Scientist: The target is desulfoferrodoxin from Sporomusaceae, possibly one domain of it: MNFYQCEDCGNIAGLITDNGGKLTCCDKQMAKLEANVMEGSKEKHIPVAVKEDDMLKVSVGASPHKMLPEHYTYWVAVTTEDRDEFVYLKPGMVPEATFPYLGKGTVYAYCNVHGLWKSEI
The starting binder is an antibody Fv, heavy chain (H:) then light chain (L:): VH: EVQLVESGGGLVQPGGSLRLSCAASGFTVSYFYIHWVRQAPGKGLEWVAYIHPNEDLTSYADSVKGRFTISADTSKNTAYLQMNSLRAEDTAVYYCARTGSPPGTENNPMPGNTLAYWGQGTLVTVSS VL: DIQMTQSPSSLSASVGDRVTITCRASQSDDDELAWYQQKPGKAPKLLIYSASRLLSGVPSRFSGSRSGTDFTLTISSLQPEDFATYYCQQSESLPWTFGQGTKVEIK

The predicted pose of the binder on its target:
Amino acid sequence: MNFYQCEDCGNIAGLITDNGGKLTCCDKQMAKLEANVMEGSKEKHIPVAVKEDDMLKVSVGASPHKMLPEHYTYWVAVTTEDRDEFVYLKPGMVPEATFPYLGKGTVYAYCNVHGLWKSEI
Amino acid sequence: EVQLVESGGGLVQPGGSLRLSCAASGFTVSYFYIHWVRQAPGKGLEWVAYIHPNEDLTSYADSVKGRFTISADTSKNTAYLQMNSLRAEDTAVYYCARTGSPPGTENNPMPGNTLAYWGQGTLVTVSS
Amino acid sequence: DIQMTQSPSSLSASVGDRVTITCRASQSDDDELAWYQQKPGKAPKLLIYSASRLLSGVPSRFSGSRSGTDFTLTISSLQPEDFATYYCQQSESLPWTFGQGTKVEIK
């Protein structure tokens, strides 16, 4: 799934069906979010997914990410062939999310300071 | 063009009050972290407070907590710092500053906790 | 709170000199450190973010580096417009804290 963000208001859009058209927000073309390109602690940002029975347990990351009001993981997503699911987090929560295991896919985590991060499952 | 203009500084007696304004242009103030940083004459920089209007977030340095209140008025695109119970050690030039654009886009590799844009400052003098 | 110890507090240099300024963080700091330049009567100006990344438009004579808790700003060949006060700032933990500043003066 491709994600785009408004550089003014910060709105994030994920394209469910992508026909290559331009996305605009605040009278500007939205900028593509690039995963895994920010400098910073990869061990705190790249999501780690572990299959447990029929569930996928996701942690952000191998070392727990901060969950402070000014610096936290906003959301975790799993995208597969059949389904895309989002879990929204708030300050003070444990930086973890649980999903049904649905096979091959991509796990994303978004941090308000360091942007988008991903790993494959 | 992103601009920040501070106003409202002046001379005030100890125990008095002032309200500083940070007028923003070129961006919508409610979408961003707006910070106040102060500098006493001949001294270094000290972080004071921030607000993120849309997230309903504020935080204050211990030195000003309970005396200062940060706020924003979206209709005027302006942030404010209400300073009460002023002390001599609050004498400083007060800057407002904004972080860069949302991080990790193809156009912005900068982390979201970096102060990229600053106003020119407004002087507050607390003296008998 | 994270304390930033900046040295030297001042230095005198000539145009063309190599200048080095150091900040030490009191606690383990990741790469969440910035360097600012401030001229008299002016607001601080961002030079370097993430310890070593130059802001677009900043001359390549400026560089930043990190070794553990020690952070360094280097000006490879000082120019007349570089005479200013320089500050480091950590943004890993609130309250955000600045070094005490280094005044770079003409010799």
């Amino acid at each position: 799934m491709n994600f785009y963000q408004c550089e003014d208001c910060g709105n994030i859009a994920g394209l469910i069906t992508d026909n290559g058209g331009k996305l605009t927000c605040c009278d500007k073309q939205m900028a593509k979010l690039e995963a895994n390109v920010m400098e910073g602690s990869k061990e705190k940002h790249i999501p780690v997914a572990v299959k447990e029975d029929d569930m996928l347990k996701v942690s952000v990351g191998a070392s727990p990410h901060k969950m402070l009001p000014e610096h936290y993981t906003y959301w975790v997503a799993v995208t597969t062939e059949d389904r895309d699911e989002f879990v929204y987090l708030k300050p003070g929560m444990v930086p973890e999310a649980t999903f049904p295991y649905l096979g091959k896919g991509t796990v994303y985590a978004y941090c308000n300071v360091h942007g988008l991060w991903k790993s494959e499952i | 063009e992103v601009q920040l203009v501070e106003s409202g500084g002046g001379l005030v007696q100890p125990g008095g009050s002032l309200r500083l304004s940070c007028a923003a242009s070129g961006f919508t103030v409610s979408y961003f972290y707006i910070h106040w940083v102060r500098q006493a004459p001949g001294k270094g920089l000290e972080w004071v407070a921030y607000i993120h209007p849309n997230e309903d977030l504020t935080s204050y340095a211990d030195s000003v907590k309970g005396r200062f209140t940060i706020s924003a008025d979206t209709s005027k695109n302006t942030a404010y710092l209400q300073m009460n119970s002023l002390r001599a050690e609050d004498t400083a030039v007060y800057y407002c500053a904004r972080t860069g654009s949302p991080p990790g886009t193809e156009n912005n590799p900068m982390p979201g906790n970096t102060l990229a844009y600053w106003g020119q400052g407004t002087l507050v003098t607390v003296s008998s | 709170d994270i304390q930033m110890t900046q040295s030297p507090s001042s230095l005198s240099a000539s145009v063309g000199d190599r200048v080095t300024i150091t900040c030490r963080a009191s606690q383990s700091d990741d790469d969440e450190l910035a360097w600012y330049q401030q001229k008299p009567g002016k607001a601080p100006k961002l030079l370097i973010y993430s310890a070593s990344r130059l802001l677009s438009g900043v001359p390549s004579r400026f560089s930043g580096s990190r070794s553990g808790t020690d952070f360094t700003l280097t000006i490879s060949s000082l120019q007349p417009e570089d005479f200013a006060t320089y500050y480091c700032q950590q943004s890993e933990s609130l309250p955000w804290t600045f070094g005490q500043g280094t005044k770079v003066e003409i010799k």
Where does it sit?

Colleague: Mostly on target loops, around C6–G10, A31–S41, K66–E70 and N112–V113, plus nearby strands and K44 on a helix. H3, the third heavy-chain loop, covers much of this. Residues without a prefix belong to the target, and numbering runs sequentially along each chain. Every structure and outcome here is computed; none comes from an assay.

Scientist: Trial 1 makes three swaps in the starting design, our first incumbent: H:F32→Y in H1, H:P103→G in H3 and L:L94→Y in L3. What happens?

Colleague: Together they are predicted to impair binding, so the incumbent stays. H:F32 lies against D8; tyrosine keeps that and adds side-chain H-bonds to the backbone of E7 and D8. L:Y94 still covers E70, as leucine does. H:P103 rests on V113, whereas glycine only grazes V113, H114 and G115. Losing proline's bulk may contribute, but the trial can't separate the swaps.

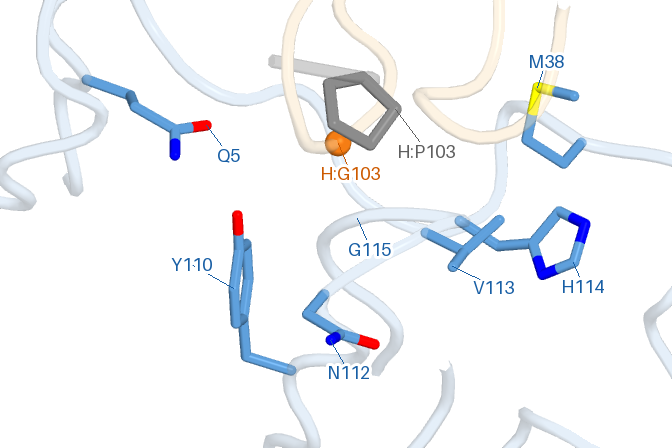
Close-up of H:P103→G, with the old side chain in gray, the new one in orange and target residues, including V113, H114 and G115, in blue. In every panel, a dashed line is a polar contact in that particular model; a bond that most other predictions lack is treated as absent in the text.

Scientist: Trial 2 returns to the incumbent and makes one swap, L:L94→F. How does phenylalanine do?

Colleague: It is predicted to be very harmful, and the incumbent stays. Leucine lies against E70; with phenylalanine, the model finds no pose it can trust. The larger ring may be hard to fit, but without a reliable pose the contacts can't confirm that.

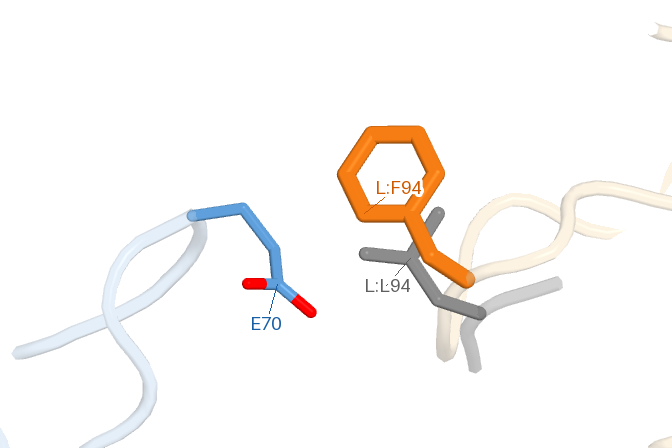
Close-up of L:L94→F beside the target's E70.

Scientist: Trial 3 combines H:Y33→E in H1, H:E106→P and H:N107→D in H3, and L:D30→E in L1. Does the set work?

Colleague: No, it is predicted to impair binding severely, and the incumbent is unchanged. Before the swaps, H:Y33 brushes P69, E70 and N112, H:E106 touches E34 lightly, H:N107 skims E7 and A31, and L:D30 H-bonds to S41. Afterwards none of these can be placed reliably. Two of the new acids, H:E33 and H:D107, sit where the old residues neighbor E70 and E7, so charge repulsion is a plausible factor.

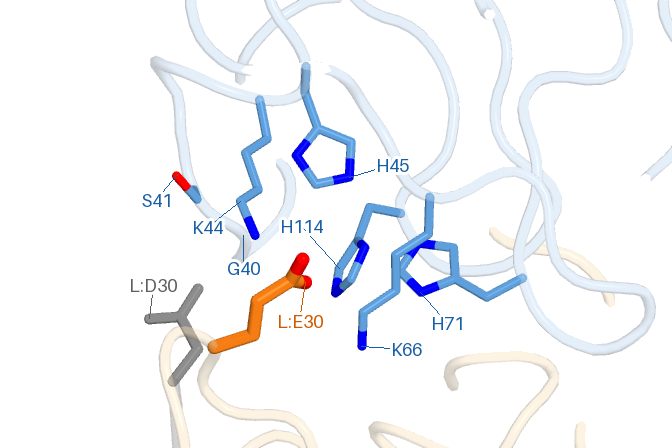
Close-up of L:D30→E, with target residues including S41, K44 and K66.

Scientist: Trial 4 swaps H:G112→N in H3, L:D31→Q in L1 and L:S93→D in L3. What is the verdict?

Colleague: The trio is predicted to improve binding, and it becomes the incumbent. H:N112 keeps glycine's backbone pairing with V113 and adds side-chain contact there. L:Q31 shifts a light touch from G40 to E39. L:S93 has no lasting contact, while aspartate forms a salt bridge with K66, a natural match of opposite charges. Elsewhere, H:E106 now leans on K32 and L:E32 H-bonds to H114, though L:D30 loses its H-bond to S41. Credit belongs to the set.

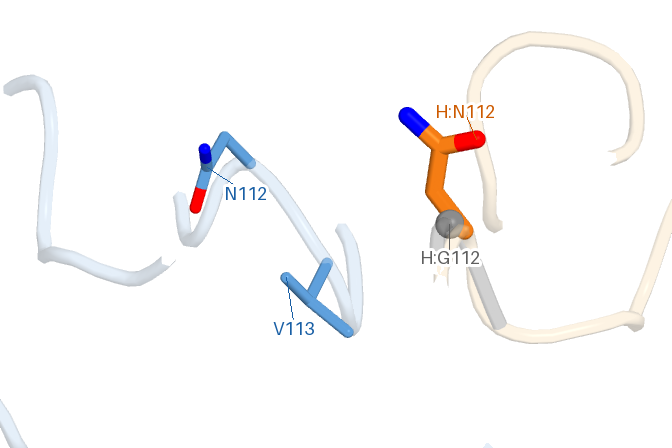
Close-up of H:G112→N beside the target's N112 and V113.

Scientist: Trial 5 tests L:R53→I in L2, alone. Does that residue matter?

Colleague: The swap is predicted to be harmless, with binding about level, so the incumbent stays. Arginine both lies against E39 and forms a salt bridge with it; isoleucine keeps only the contact. That charge pair seems to add little here, perhaps because the remaining contact is enough.

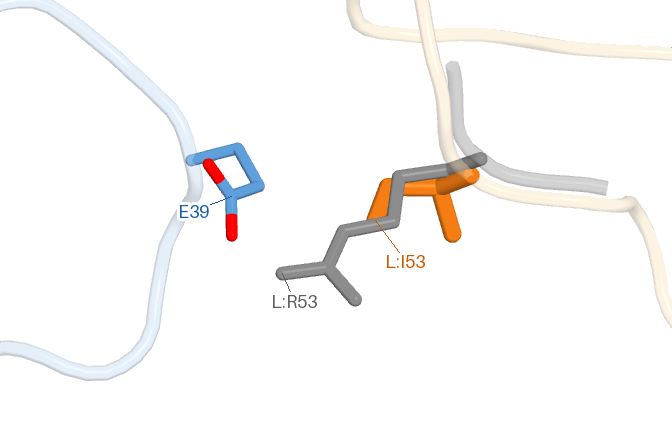
Close-up of L:R53→I beside the target's E39.

Scientist: Trial 6 is another single swap, H:S101→G, early in H3. What does removing the side chain do?

Colleague: It is predicted to be helpful, and the glycine is carried forward. Serine touches E7 and glycine touches nothing, so the gain isn't local. Instead, H:Y33 gains an H-bond to N112 and H:P103 reaches N112, while H:P111 gives up H114. Glycine's flexibility may let the loop settle better.

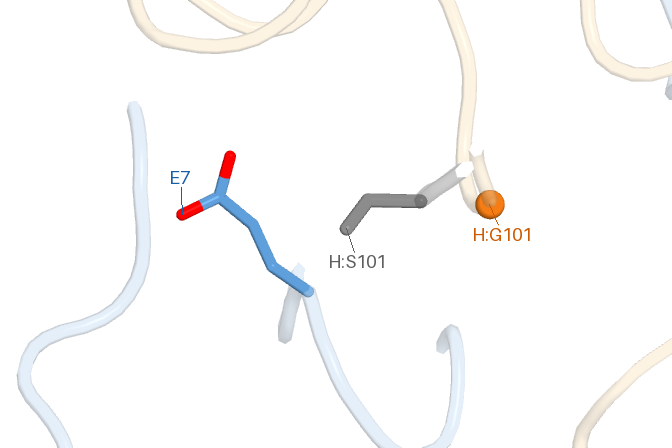
Close-up of H:S101→G beside the target's E7.

Scientist: Trial 7 groups H:Y31→N in H1, H:E106→W and H:P109→M in H3, and L:D30→S in L1. How does the group fare?

Colleague: Binding is predicted to be far worse, so the incumbent holds. H:Y31 covers D8 and C9; asparagine keeps C9 and H-bonds to D8's backbone. H:E106 lies along A31 and K32 and pairs with K32's backbone, but tryptophan gives all that up for E34. H:M109 still only skims M38, and L:S30 only skims S41. The lost K32 pairing may matter, though the swaps aren't separated.

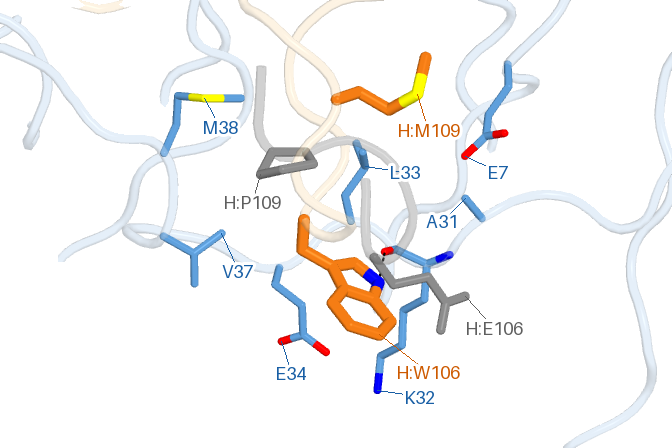
Close-up of H:E106→W and H:P109→M, with target residues including K32, E34 and M38.

Scientist: Trial 8 swaps H:E55→W in H2, H:M110→L and H:P111→N in H3, and L:D93→Y in L3. Any better?

Colleague: This set is predicted to be very harmful, and the incumbent remains. H:E55 and H:M110 lose slight touches on Y74 and M38. H:P111 spans M38 and V113, but asparagine keeps only V113, perhaps because its polar side chain suits M38 less well. L:Y93 trades the K66 salt bridge for contact with K66 and L68. H:G104 also loses its backbone pairing with E34, and H:L57 leaves P69. No single swap can be blamed.

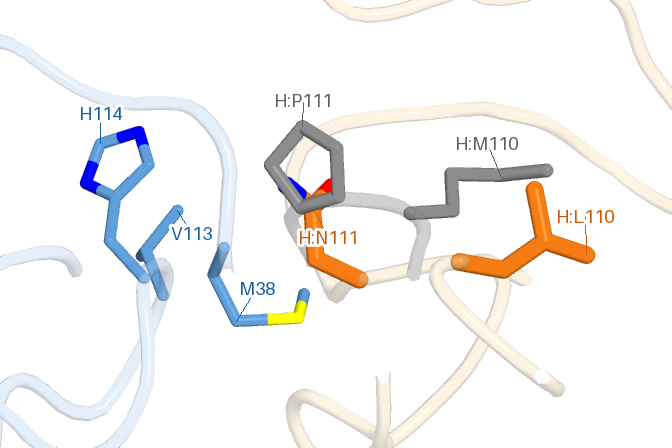
Close-up of H:P111→N and H:M110→L, with the target's M38, V113 and H114.

Scientist: Trial 9 brings H:F32→Y back, with H:N107→D and L:Q31→D. What now?

Colleague: Predicted binding drops sharply, and the incumbent stays. H:Y32 again keeps D8 and H-bonds to the backbone of E7 and D8. H:N107, however, H-bonds to E7 and lies against it, while aspartate does neither; two negative charges would be expected to repel. L:D31 loses a faint touch on E39. H:E106 also loses its pairing with K32, so the cause remains shared.

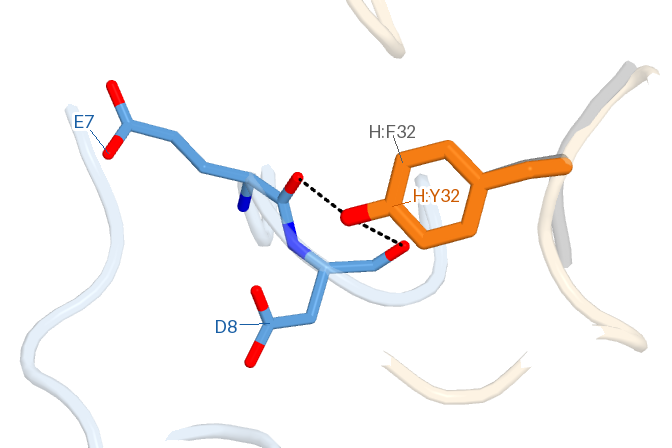
Close-up of H:F32→Y beside the target's E7 and D8.

Scientist: Trial 10 swaps only H:E106→Q. Does the charge count?

Colleague: Apparently not much: the swap is predicted to be harmless, and the incumbent is kept. Glutamine retains the backbone pairing with K32 and the contact with it, exchanging A31 for E34. Its similar size may explain why so much survives.

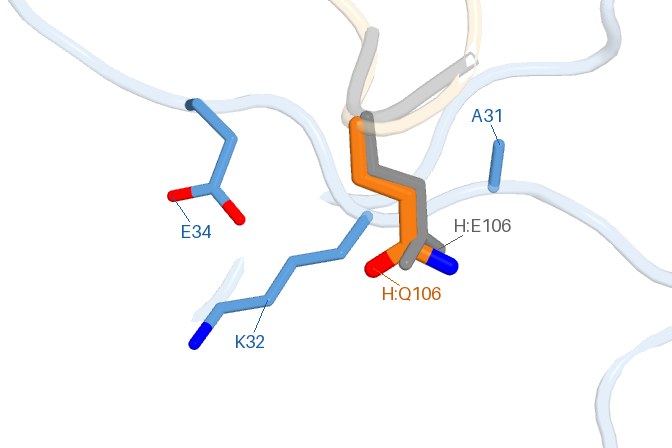
Close-up of H:E106→Q beside the target's A31, K32 and E34.

Scientist: Trial 11 trims one of the carried-forward residues, H:N112→A. What changes?

Colleague: Very little; predicted binding is about equal, and the incumbent stays. Alanine keeps the backbone pairing with V113 and rests against it. Two H-bonds vanish elsewhere, H:Y33 to the target's N112 and L:E32 to H114, as does H:P103's contact with N112. The backbone pairing doesn't depend on asparagine's side chain, which may be why the swap is tolerated.

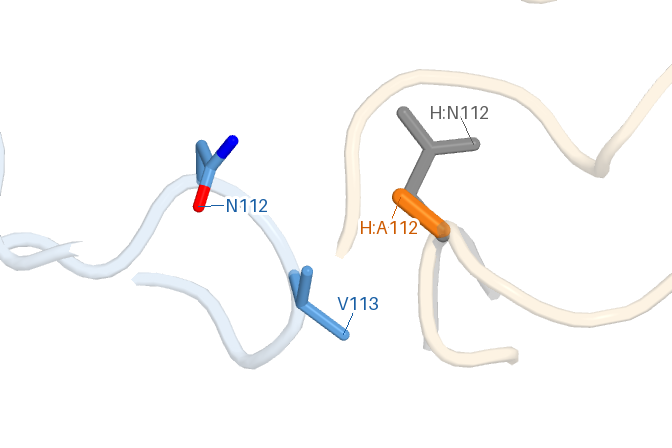
Close-up of H:N112→A beside the target's N112 and V113.

Scientist: Trial 12 reverses another carried-forward change, L:D93→S. Is the aspartate needed?

Colleague: Not by this prediction: the swap is harmless, and the incumbent is retained. Uncharged serine can't keep the salt bridge and merely brushes K66. That charge pair therefore seems to contribute little by itself.

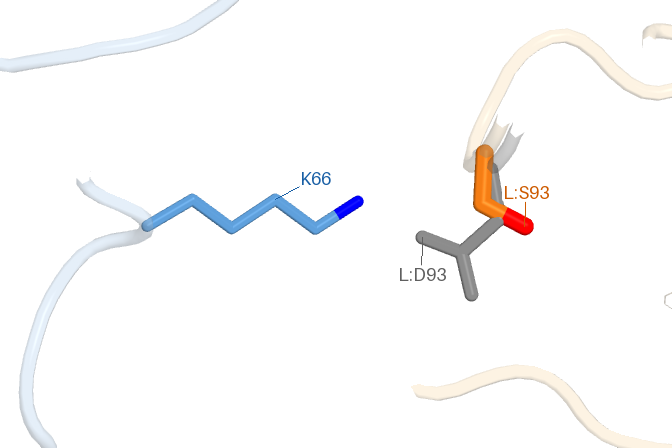
Close-up of L:D93→S beside the target's K66.

Scientist: Trial 13 changes three H3 residues: H:P103→T, H:T105→L and H:E106→Y. What is the result?

Colleague: They are predicted to impair binding badly, leaving the incumbent in place. H:T103 gains M38 but loses N112. H:L105 touches Q5, E7 and A31 but can't replace threonine's H-bond to E7, since its side chain is nonpolar. H:Y106 loses every lasting contact, including the K32 pairing. H:G104's pairing with E34 and H:N107's contacts with E7 go too. The damage is broad and can't be assigned.

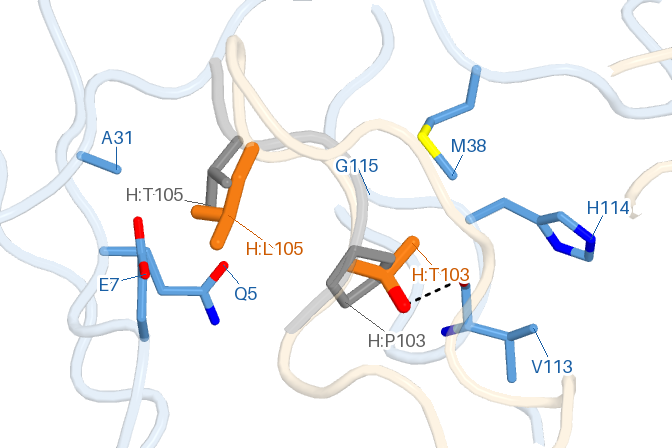
Close-up of H:P103→T and H:T105→L, with target residues including Q5, E7, M38 and V113.

Scientist: Trial 14 combines H:P102→L and H:N112→S in H3 with L:Q31→W in L1. Where does it land?

Colleague: Far below the incumbent in predicted binding, so nothing is carried forward. H:L102 keeps Q5 and E7 and adds G10. H:S112 keeps the V113 pairing and gains an H-bond to the backbone of the target's N112. L:W31 loses a light touch on E39, and H:Y33 and H:P103 lose N112. These modest losses don't explain so large a drop.

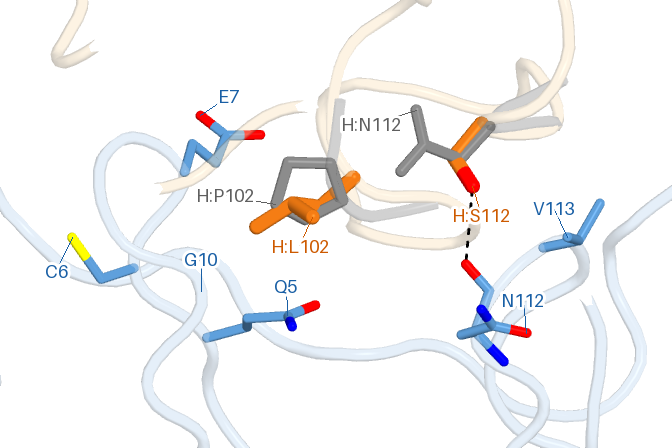
Close-up of H:P102→L and H:N112→S, with target residues including Q5, E7, G10 and V113.

Scientist: Trial 15 swaps H:S30→E in H1, H:G100→A and H:M110→I in H3, and L:D29→I in L1. What do these do?

Colleague: The set is predicted to improve binding by a large margin, and it becomes the incumbent. Yet the swapped residues gain no contacts: H:E30 and H:A100 touch nothing, H:I110 skims M38 as methionine does, and L:I29 gives up a salt bridge with K44. The gains lie elsewhere, with H:T28 H-bonding to D8 through both backbone and side chain, and H:T105 reaching Q5. The contacts don't show which swap drives this.

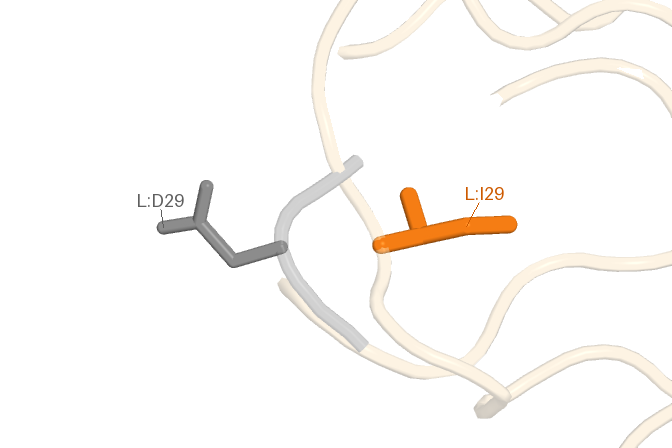
Close-up of L:D29→I, with the old binder laid onto the new pose and no target residue near enough to be drawn.

Scientist: Trial 16 starts from there with H:G104→V, H:T105→K and H:I110→L in H3, plus L:D30→Q in L1. Does it go further?

Colleague: It is predicted to be harmful, and the incumbent stays. H:V104 touches Q5, A31 and L33 but loses glycine's backbone pairing with E34. H:K105 drops the H-bond to E7 and only skims V37. H:L110 still grazes M38. L:D30 forms a salt bridge with K44, which neutral glutamine can't; it rests on S41 instead. H:T28's H-bonds to D8 also disappear. Any of these losses could contribute.

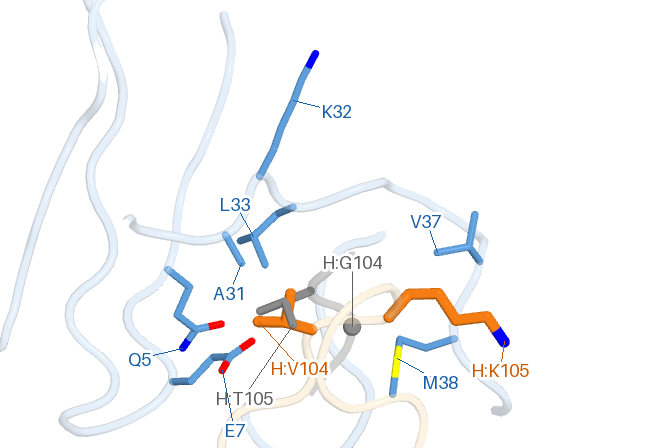
Close-up of H:G104→V and H:T105→K, with target residues including Q5, E7, E34-side neighbor L33, and V37.

Scientist: Trial 17 swaps H:Y33→S, H:P102→T, H:P111→L and L:L94→F. How does that end?

Colleague: Predicted binding is much worse, and the incumbent survives. H:Y33 skims P69, E70 and N112, H:P102 covers Q5 and E7, H:P111 covers M38 and H114, and L:L94 covers E70. The model can't place the new versions dependably. L:F94 alone has the same effect in trial 2, so it may suffice here; the other three remain unresolved.

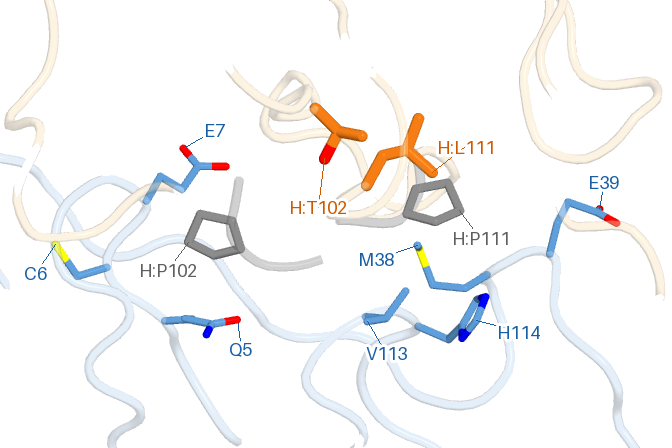
Close-up of H:P102→T and H:P111→L, with the variant laid onto the earlier design's pose and target residues including Q5, E7, M38 and H114.

Scientist: So which design finishes best?

Colleague: The one from trial 15, predicted to bind far better than the start. It carries H:S30→E, H:G100→A, H:S101→G, H:M110→I, H:G112→N, L:D29→I, L:D31→Q and L:S93→D: VH: EVQLVESGGGLVQPGGSLRLSCAASGFTVEYFYIHWVRQAPGKGLEWVAYIHPNEDLTSYADSVKGRFTISADTSKNTAYLQMNSLRAEDTAVYYCARTAGPPGTENNPIPNNTLAYWGQGTLVTVSS VL: DIQMTQSPSSLSASVGDRVTITCRASQSIDQELAWYQQKPGKAPKLLIYSASRLLSGVPSRFSGSRSGTDFTLTISSLQPEDFATYYCQQSEDLPWTFGQGTKVEIK

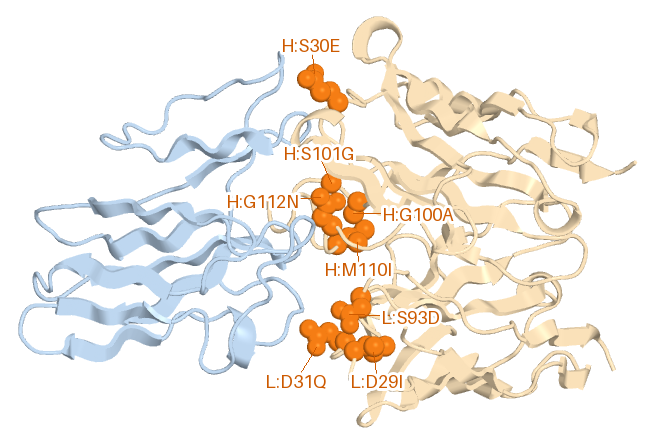
The whole final complex, with the target in pale blue, the binder in pale orange and the side chains that differ from the start as orange spheres.

Scientist: What does this target want from a binder?

Colleague: The predictions favor an H3 that lines up with the target's backbone: H:G104 with E34, H:E106 with K32 and H:N112 with V113. Keep glycine at 104; valine appears only in a losing set. Position 106 accepts glutamate or glutamine, while proline, tryptophan and tyrosine appear only in sets that do far worse. Position 112 accepts asparagine or alanine.

Toward E7, favor small, uncharged polar side chains, H:T105 and H:N107. Avoid aspartate at 107, with some doubt because it is never tested alone. Compact prolines suit 102, 103 and 111, though their replacements are also tested only in groups. Glycine at 101 is favored on its own evidence.

In H1, H:T28, H:Y31 and H:F32 cover D8, with H:Y31 also reaching C9. Tyrosine at 32 adds H-bonds yet appears only in losing sets.

On the light chain, keep leucine at 94 against E70; phenylalanine is the clearest swap to avoid. An acid at L:D30 suits K44, but aspartate is the safer choice, since glutamate appears in a failed set. The salt bridges from L:R53 to E39 and L:D93 to K66 look optional. Above all, a new contact or charge pair doesn't guarantee better predicted binding.